Shaping a nanobody against a bacterial GIY-YIG domain-containing protein

The site on this bacterial GIY-YIG domain-containing protein mixes acidic and basic side chains with histidines, tryptophans and aliphatic groups, spread over helices, strands and loops. A binder must cover the nonpolar surface without stripping water from polar groups that it leaves unpaired. All structures and binding outcomes described here are computational predictions, not measurements.

Target sequence: MGWTKPRLIAYKGEWFDDSFDHAGPACYELGTGGPKGGRIQWHYVGETRNERGRIACYARNGSHLSDIIDKHLRAGWHLYYRACACSSKEAAKQRQDNLLRRHNYDWNIMLNRDDED

Starting nanobody: DVQLVESGGGLVQPGGSLRLSCAYSGSSGTINMVDWYRQAPGKERELVAGILWDYRDGADSTNYADSVKGRFTISRDSAKNTVYLQMNSLKPEDTAVYYCNALVLRRRRFKEYWGQGTQVTVSS

This is the structural model for those sequences.
């Protein structure tokens, strides 16, 4: 139920998504850091019914975050990822909701679609 | 709308120091990061340093181009709505117009703002 070790998943337009094996539900965070790791700032929390599929989609198809991710990569930041595998999509959603209540995530605030919502 | 005003440029001898300021005002959005760029005559604009606001844990991150690492320091003073670039051990190749750039997050989008620039000249 804890977080995985943070891992580099994008740098200078290159994505490192080929080692994800978990195809089930997860709650995950995206953050920025330097080339050798070090301290990571977490900007976004998401949930998914299929972790591997979600990461592959970020890498190959883009996402609602593509523009802000690209902006950070062009400014010299590296993109990092960590996750908690969950027993269901509903558990992943609940974990995401709990994190959003406890912390400020600037990319979630920008993309807030709670009315979509 | 966000306004950015750079100041602190000037003429300085090699080995000297300058501190640039980027004062920001006017936005109802969330500042995500402020970067300093520079552009020398006949060259492309290049990233110099950046500071990234940490809203989750309150510990901002900074980065630097290799050419200025160890000589330049970026910082901010939230009470004064200002980002600073402390430039030490200046070299003639640091001569450029320096621009600050702010990335401001709003609902469903972000917007990028640029200052008008401040000239830094490093010459004997």
């Amino acid at each position: 139920m804890g977080w995985t070790k943070p891992r580099l998943i994008a740098y200078k337009g290159e994505w490192f998504d080929d080692s994800f094996d978990h195809a089930g539900p997860a709650c995950y965070e995206l953050g920025t850091g330097g080339p050798k790791g070090g301290r990571i700032q977490w900007h976004y929390v998401g949930e998914t019914r299929n972790e591997r599929g979600r990461i592959a989609c970020y890498a190959r198809n883009g996402s609602h975050l593509s523009d802000i991710i690209d902006k950070h990569l062009r400014a010299g930041w590296h993109l990092y990822y960590r996750a908690c595998a969950c027993s269901s999509k509903e558990a992943a959603k609940q974990r995401q909701d709990n994190l959003l209540r406890r912390h400020n995530y600037d990319w979630n605030i920008m993309l807030n679609r709670d009315d979509e919502d | 709308d966000v306004q950015l005003v750079e100041s602190g440029g000037g003429l300085v001898q090699p080995g000297g120091s300058l501190r640039l300021s980027c004062a920001y005002s006017g936005s109802s959005g969330t500042i995500n990061m402020v970067d300093w760029y520079r552009q020398a005559p006949g060259k492309e604009r290049e990233l110099v340093a950046g500071i990234l606001w940490d809203y989750r844990d309150g510990a901002d991150s900074t980065n630097y181009a290799d050419s200025v690492k160890g000589r330049f320091t970026i910082s901010r003073d939230s009470a004064k709505n200002t980002v600073y670039l402390q430039m030490n051990s200046l070299k003639p190749e640091d001569t450029a117009v320096y621009y600050c750039n702010a990335l401001v997050l709003r609902r469903r989008r972000f917007k990028e703002y640029w200052g008008q620039g401040t000239q830094v000249t490093v010459s004997s």

Numbering is sequential along each chain, not by an antibody scheme. Each trial makes replacements in the best nanobody so far, the parent sequence, and is compared with it.

Trial 1 makes M33P/R107G/R109K. Binder Met33 rests against target Lys71, His72 and Ala75, Arg107 pairs with target Asp115, and Arg109 grazes target Met110. The design ranks far lower. No reliable complex is predicted, so contacts cannot assign the cause, although proline may distort CDR1.

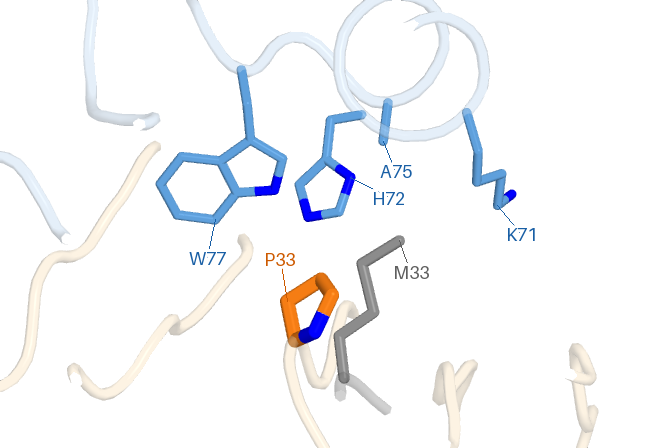
M33P beside target Lys71, His72 and Ala75, with the old side chain gray, the new one orange and target residues blue. Each close-up shows one of several predicted models, with close polar atoms joined by dashes; the text counts only contacts that most of the models share.

Trial 2 introduces D35S/Y55F/A59N. Binder Asp35 skims target Ala75, Tyr55 lies against target Asp106, and Ala59 makes a backbone hydrogen bond with target Arg39. Computed binding goes up, and all three replacements are carried forward. Those contacts persist, and Asn59 adds packing against target Arg39. That packing, or shedding polar groups that are costly to bury, may help, but no replacement is isolated.

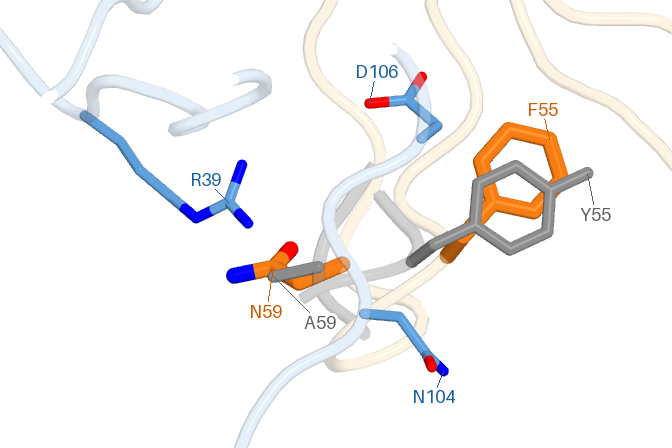
Y55F/A59N with target Arg39, Asn104 and Asp106.

Trial 3, L52S, replaces a CDR2 leucine nestled among target Gln41, His43, His72 and Trp77. It ranks lower. Serine hydrogen-bonds to Gln41 and still meets Trp77 but loses both histidines, suggesting that it is too small for this patch.

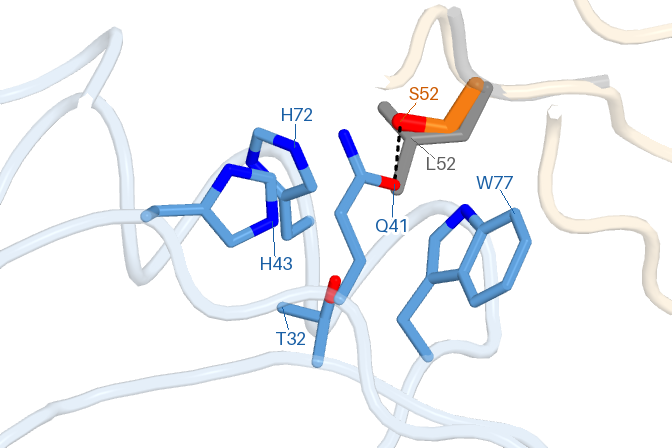
L52S among target Gln41, His43, His72 and Trp77.

Trial 4 tests N32Y/W53E/D54E. Binder Asn32 hydrogen-bonds to target His72 and Asp106, Trp53 has a backbone hydrogen bond with target Gln41, and Asp54 pairs with target Arg39. Computed binding goes down sharply. Tyr32 keeps both partners and adds target Trp107, and Glu54 retains the salt bridge, but Glu53 only brushes Gln41 and binder Asn59 releases Arg39. The adjacent glutamates may unsettle CDR2.

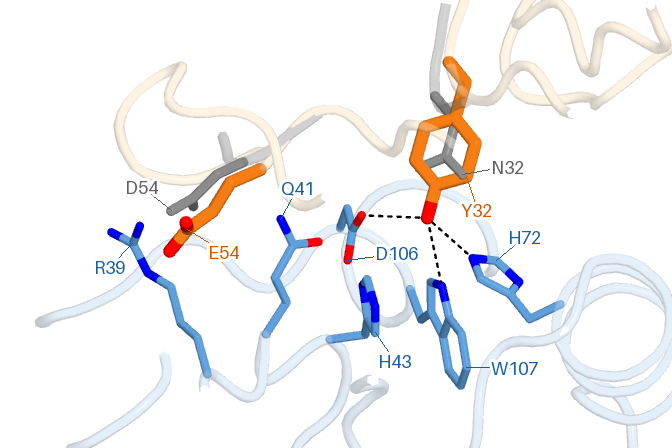
N32Y/D54E with target Arg39, Gln41, His72, Asp106 and Trp107.

Trial 5, N32V/W53Q, again changes the residues bonded to target His72, Asp106 and Gln41. It ranks higher and becomes the parent sequence. Both new residues make only marginal contact, but binder Leu52 and Asp54 gain backbone hydrogen bonds with target Gln41. CDR2 plausibly sits better along that strand, though either replacement could be responsible.

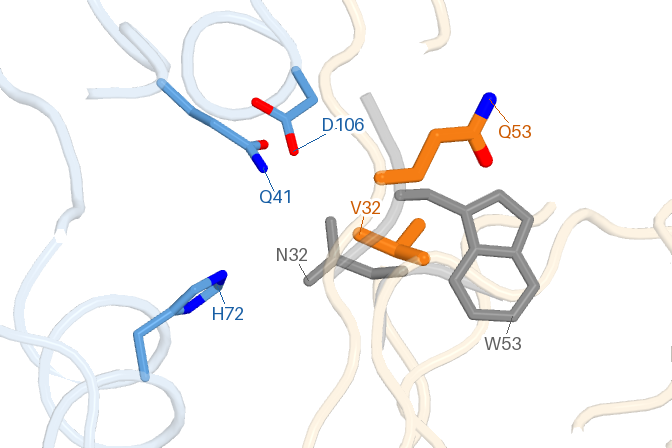
N32V/W53Q near target Gln41, His72 and Asp106.

Trial 6 makes L52G/R56Y. Binder Leu52 covers the histidine patch, while Arg56 pairs with target Glu29 and hydrogen-bonds to target His103, near the like charge of target Arg82. The result ranks far lower. Gly52 keeps only its backbone bond, and Tyr56 meets target Trp42, His103 and Tyr105 and bonds to Arg82. These contacts apparently cannot repay the lost leucine packing and salt bridge.

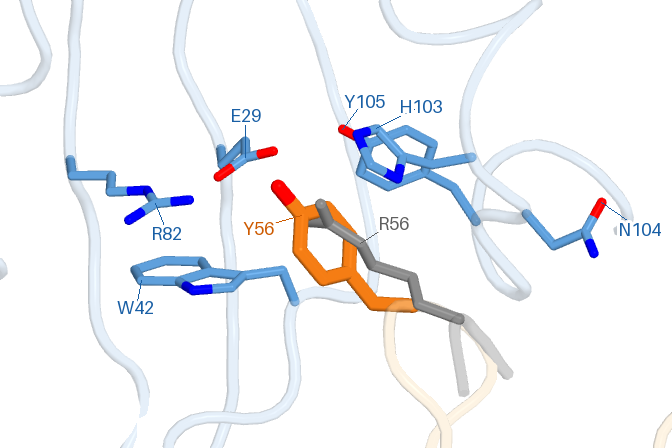
R56Y with target Glu29, Trp42, Arg82, His103 and Tyr105.

In trial 7, L52Q alone changes the leucine lying against target Gln41, His43, His72 and Trp77. Computed binding goes down steeply. Glutamine hydrogen-bonds to target Thr32 and His72 but retains packing only with Trp77. As with serine, new hydrogen bonds seem a poor substitute for nonpolar bulk here.

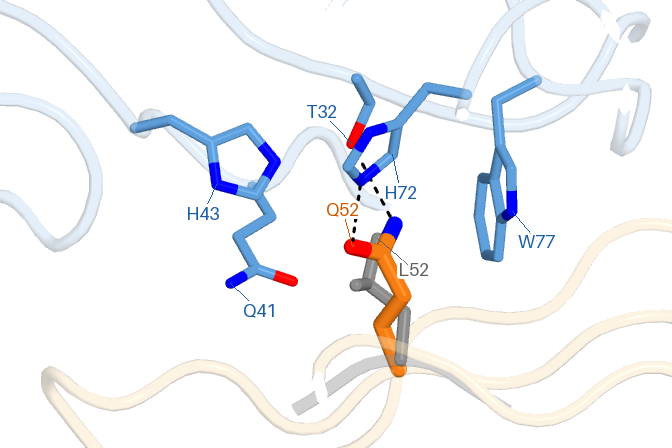
L52Q among target Thr32, Gln41, His43, His72 and Trp77.

Trial 8 combines Q53G/F55Y/F110W. Binder Gln53 grazes target Gln41, Phe55 contacts target Asp106, and Phe110 in CDR3 sits against target Ile68, Asp106 and Trp107. This design ranks lower. Tyr55 touches more of the target loop, but Trp110 loses Trp107. The larger ring may fit less well, or glycine may loosen CDR2.

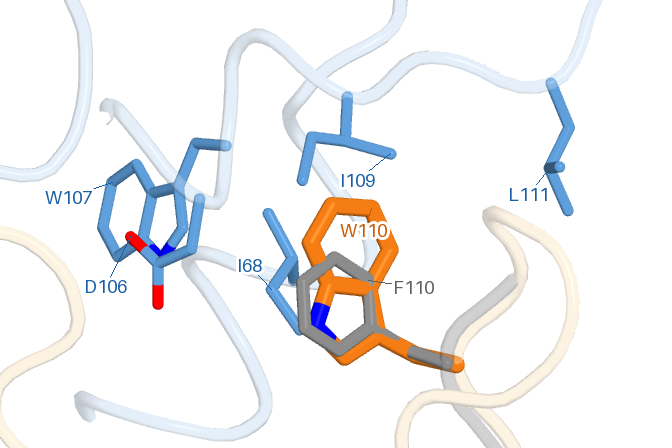
F110W beside target Ile68, Asp106 and Trp107.

Trial 9, F55E/L103F, alters the ring against target Asp106 and a CDR3 leucine against target Ile68 and Lys71. It ranks far lower, with no dependable binding geometry. Repulsion between binder Glu55 and target Asp106, or crowding at the helix, could contribute.

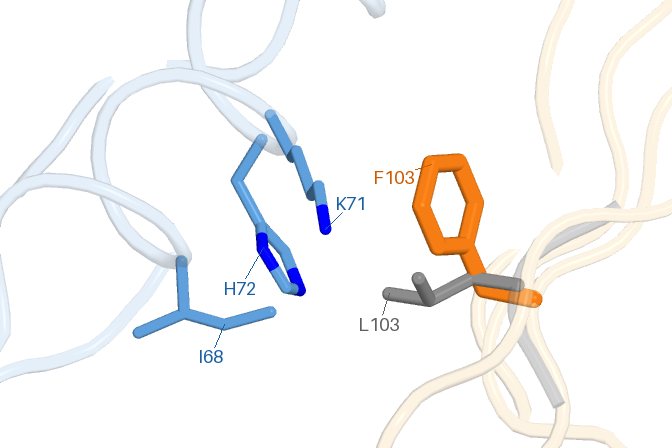
L103F beside target Ile68, Lys71 and His72.

Trial 10 applies L52Q/R109Q/K111N. Binder Leu52 occupies the histidine patch, Arg109 leans on target Leu111, and Lys111 has no persistent partner. Computed binding goes down substantially. Gln52 again trades histidine packing for hydrogen bonds, and neither other new residue holds a contact. Given trial 7, L52Q could suffice to explain the loss.

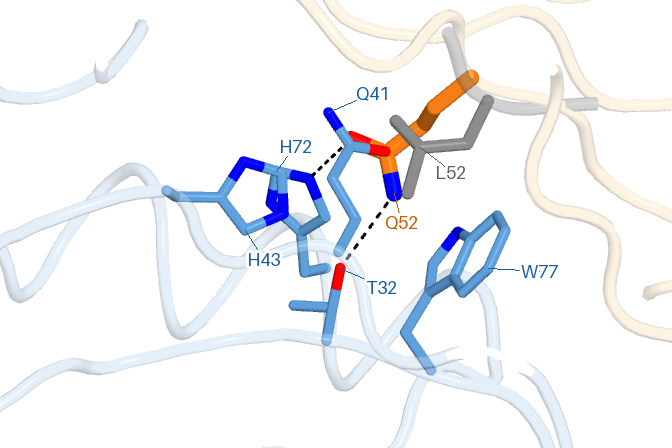
L52Q with target Thr32, Gln41, His72 and Trp77.

Trial 11 makes F55Y/R109S/F110G. Binder Phe55 touches target Asp106, Arg109 target Leu111, and Phe110 target Ile68, Asp106 and Trp107. The variant ranks lower. Tyr55 adds target Asn104 and Ile109, Ser109 makes only glancing contacts, and Gly110 offers just a backbone hydrogen bond to target Lys71. Lost CDR3 packing is a likely cause.

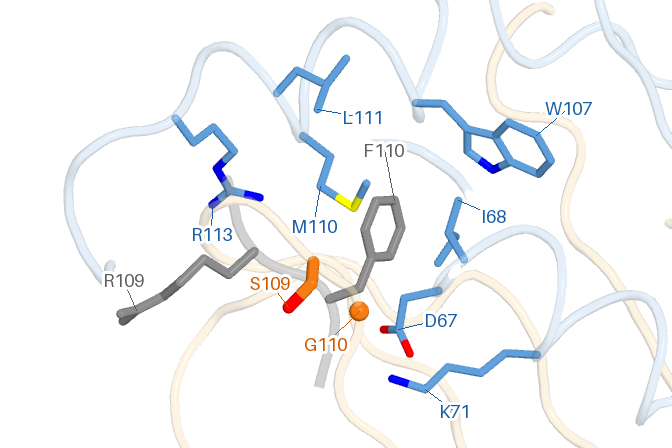
R109S/F110G with target Ile68, Lys71, Trp107 and Leu111.

Trial 12, V32R, replaces a CDR1 valine that scarcely reaches target Asp106. Computed binding goes up, and the arginine is kept. It too makes little contact, but binder Phe55 now also lies against target Asn104, Tyr105 and Ile109. The benefit may be indirect, through loop positioning or longer-range attraction to Asp106, since no salt bridge appears.

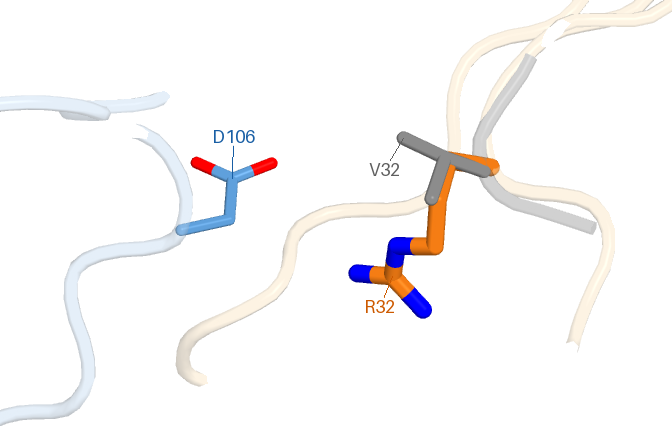
V32R near target Asp106.

Trial 13 tests S35Q/R56Y/F110H. Binder Ser35 skims target Ala75, Arg56 pairs with target Glu29, and Phe110 contacts target Ile68, Asp106, Trp107 and Met110. The design ranks far lower. Gln35 presses on Ala75, Tyr56 bonds to the target loop backbone, and His110 engages target Asp67, Ile68 and Lys71. Losing the salt bridge and Phe110's other contacts probably outweighs these gains.

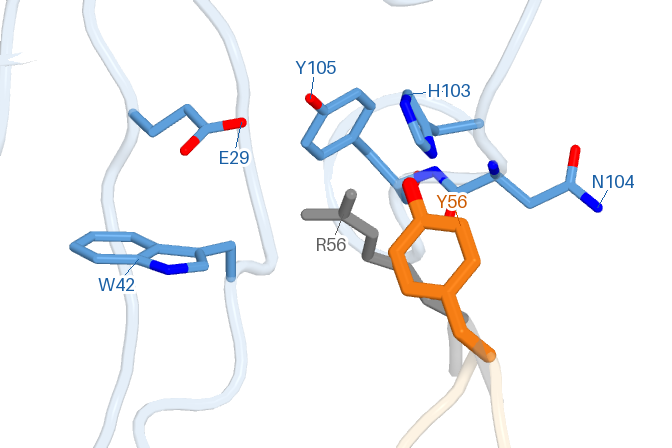
R56Y with target Glu29, His103, Asn104 and Tyr105.

In trial 14, L103I reshapes the side chain against target Ile68 and Lys71. The ranking is essentially unchanged, and the parent sequence stays. Isoleucine keeps only Lys71, while binder Arg56 gains a hydrogen bond to target Tyr105, so the Ile68 contact appears dispensable or compensated.

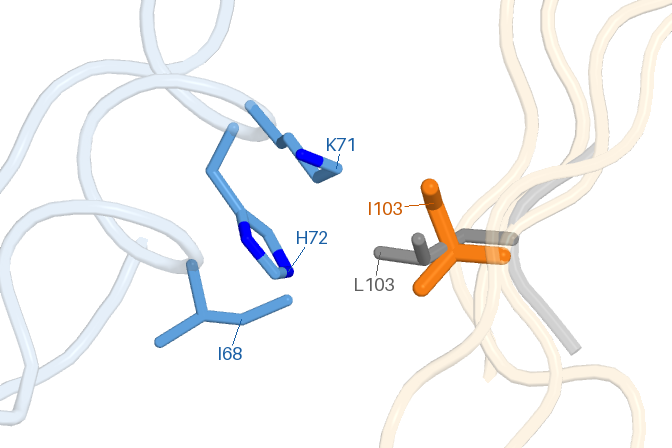
L103I beside target Ile68, Lys71 and His72.

Trial 15 introduces L105A/F110L. Binder Leu105 brushes target Ile109, while Phe110 spans target Ile68, Asp106, Trp107 and Met110. Computed binding goes down. Ala105 meets target Met110, and Leu110 reaches only target Ile68 and Lys71. Binder Leu52 also loses both histidines and Arg56 its salt bridge, suggesting that CDR3 changes can shift the whole interface.

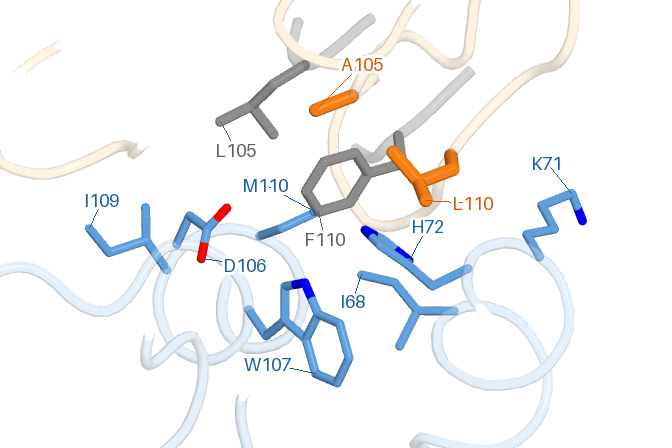
L105A/F110L with target Ile68, Lys71, Trp107 and Met110.

Trial 16, M33I, exchanges the methionine resting on target His72 and Ala75. It ranks far lower. Isoleucine keeps both partners, so its own contacts do not explain the drop. Binder Leu52, however, loses target His43 and His72, hinting that branching near the backbone disturbs neighboring packing.

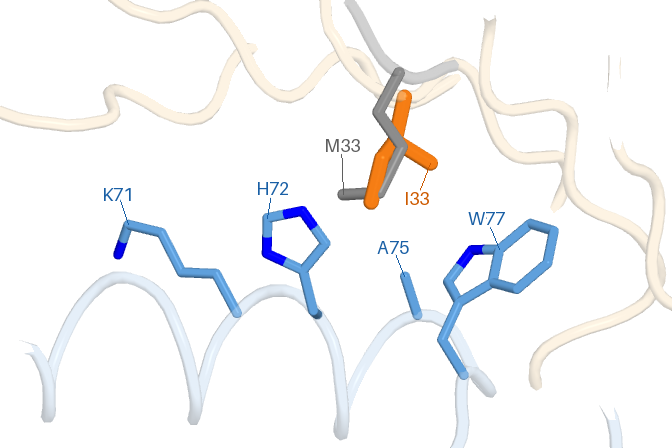
M33I beside target Lys71, His72, Ala75 and Trp77.

Trial 17 makes R56I/L103F/R108Y. Binder Arg56 engages target Glu29 and His103, Leu103 touches target Ile68 and Lys71, and Arg108 hydrogen-bonds to the backbone of target Ile109 and Leu111. Computed binding goes down sharply. Ile56 hardly reaches the target, Phe103 keeps only Lys71, and Tyr108 simply rests on Ile109. Lost polar anchors in both loops probably contribute.

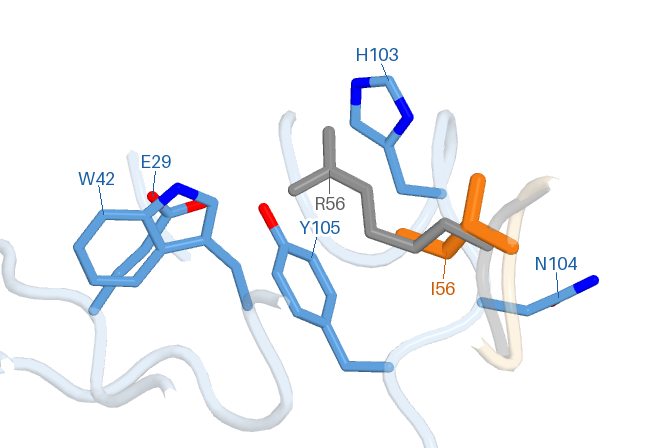
R56I with target Glu29, Trp42, His103 and Asn104.

The best design comes from trial 12. It carries N32R/D35S/W53Q/Y55F/A59N, ranks far higher than the start and has a confidently predicted interface.

Final sequence: DVQLVESGGGLVQPGGSLRLSCAYSGSSGTIRMVSWYRQAPGKERELVAGILQDFRDGNDSTNYADSVKGRFTISRDSAKNTVYLQMNSLKPEDTAVYYCNALVLRRRRFKEYWGQGTQVTVSS

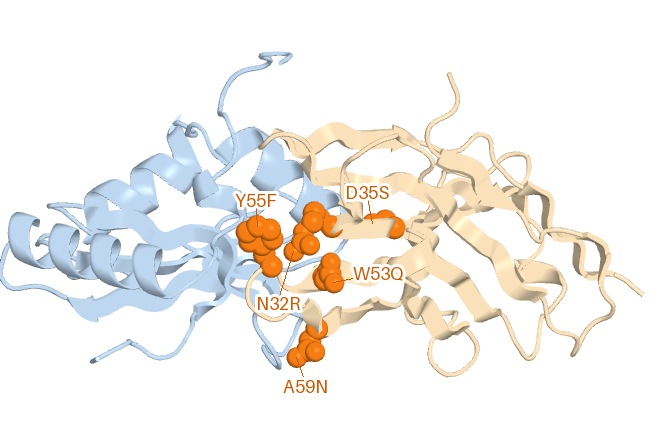
The final complex, with the target pale blue, the binder pale orange and side chains that differ from the start as orange spheres.

The predictions favor a binder with leucine at 52 against the target's His43, His72 and Trp77, and unbranched methionine at 33 on the adjoining helix. Single replacements support both choices, as they do arginine over valine at 32. Combined replacements suggest, less firmly, arginine at 56 for target Glu29, phenylalanines at 55 and 110 around target Asp106, and backbone hydrogen bonds from CDR2 to target Gln41 and from binder Arg108 to target Leu111. Binder position 103 accepts leucine or isoleucine, whereas both designs with phenylalanine there rank far lower. Above all, the predictions disfavor small or polar residues at 52 and isoleucine at 33, even when the new side chain adds hydrogen bonds or keeps the old partners.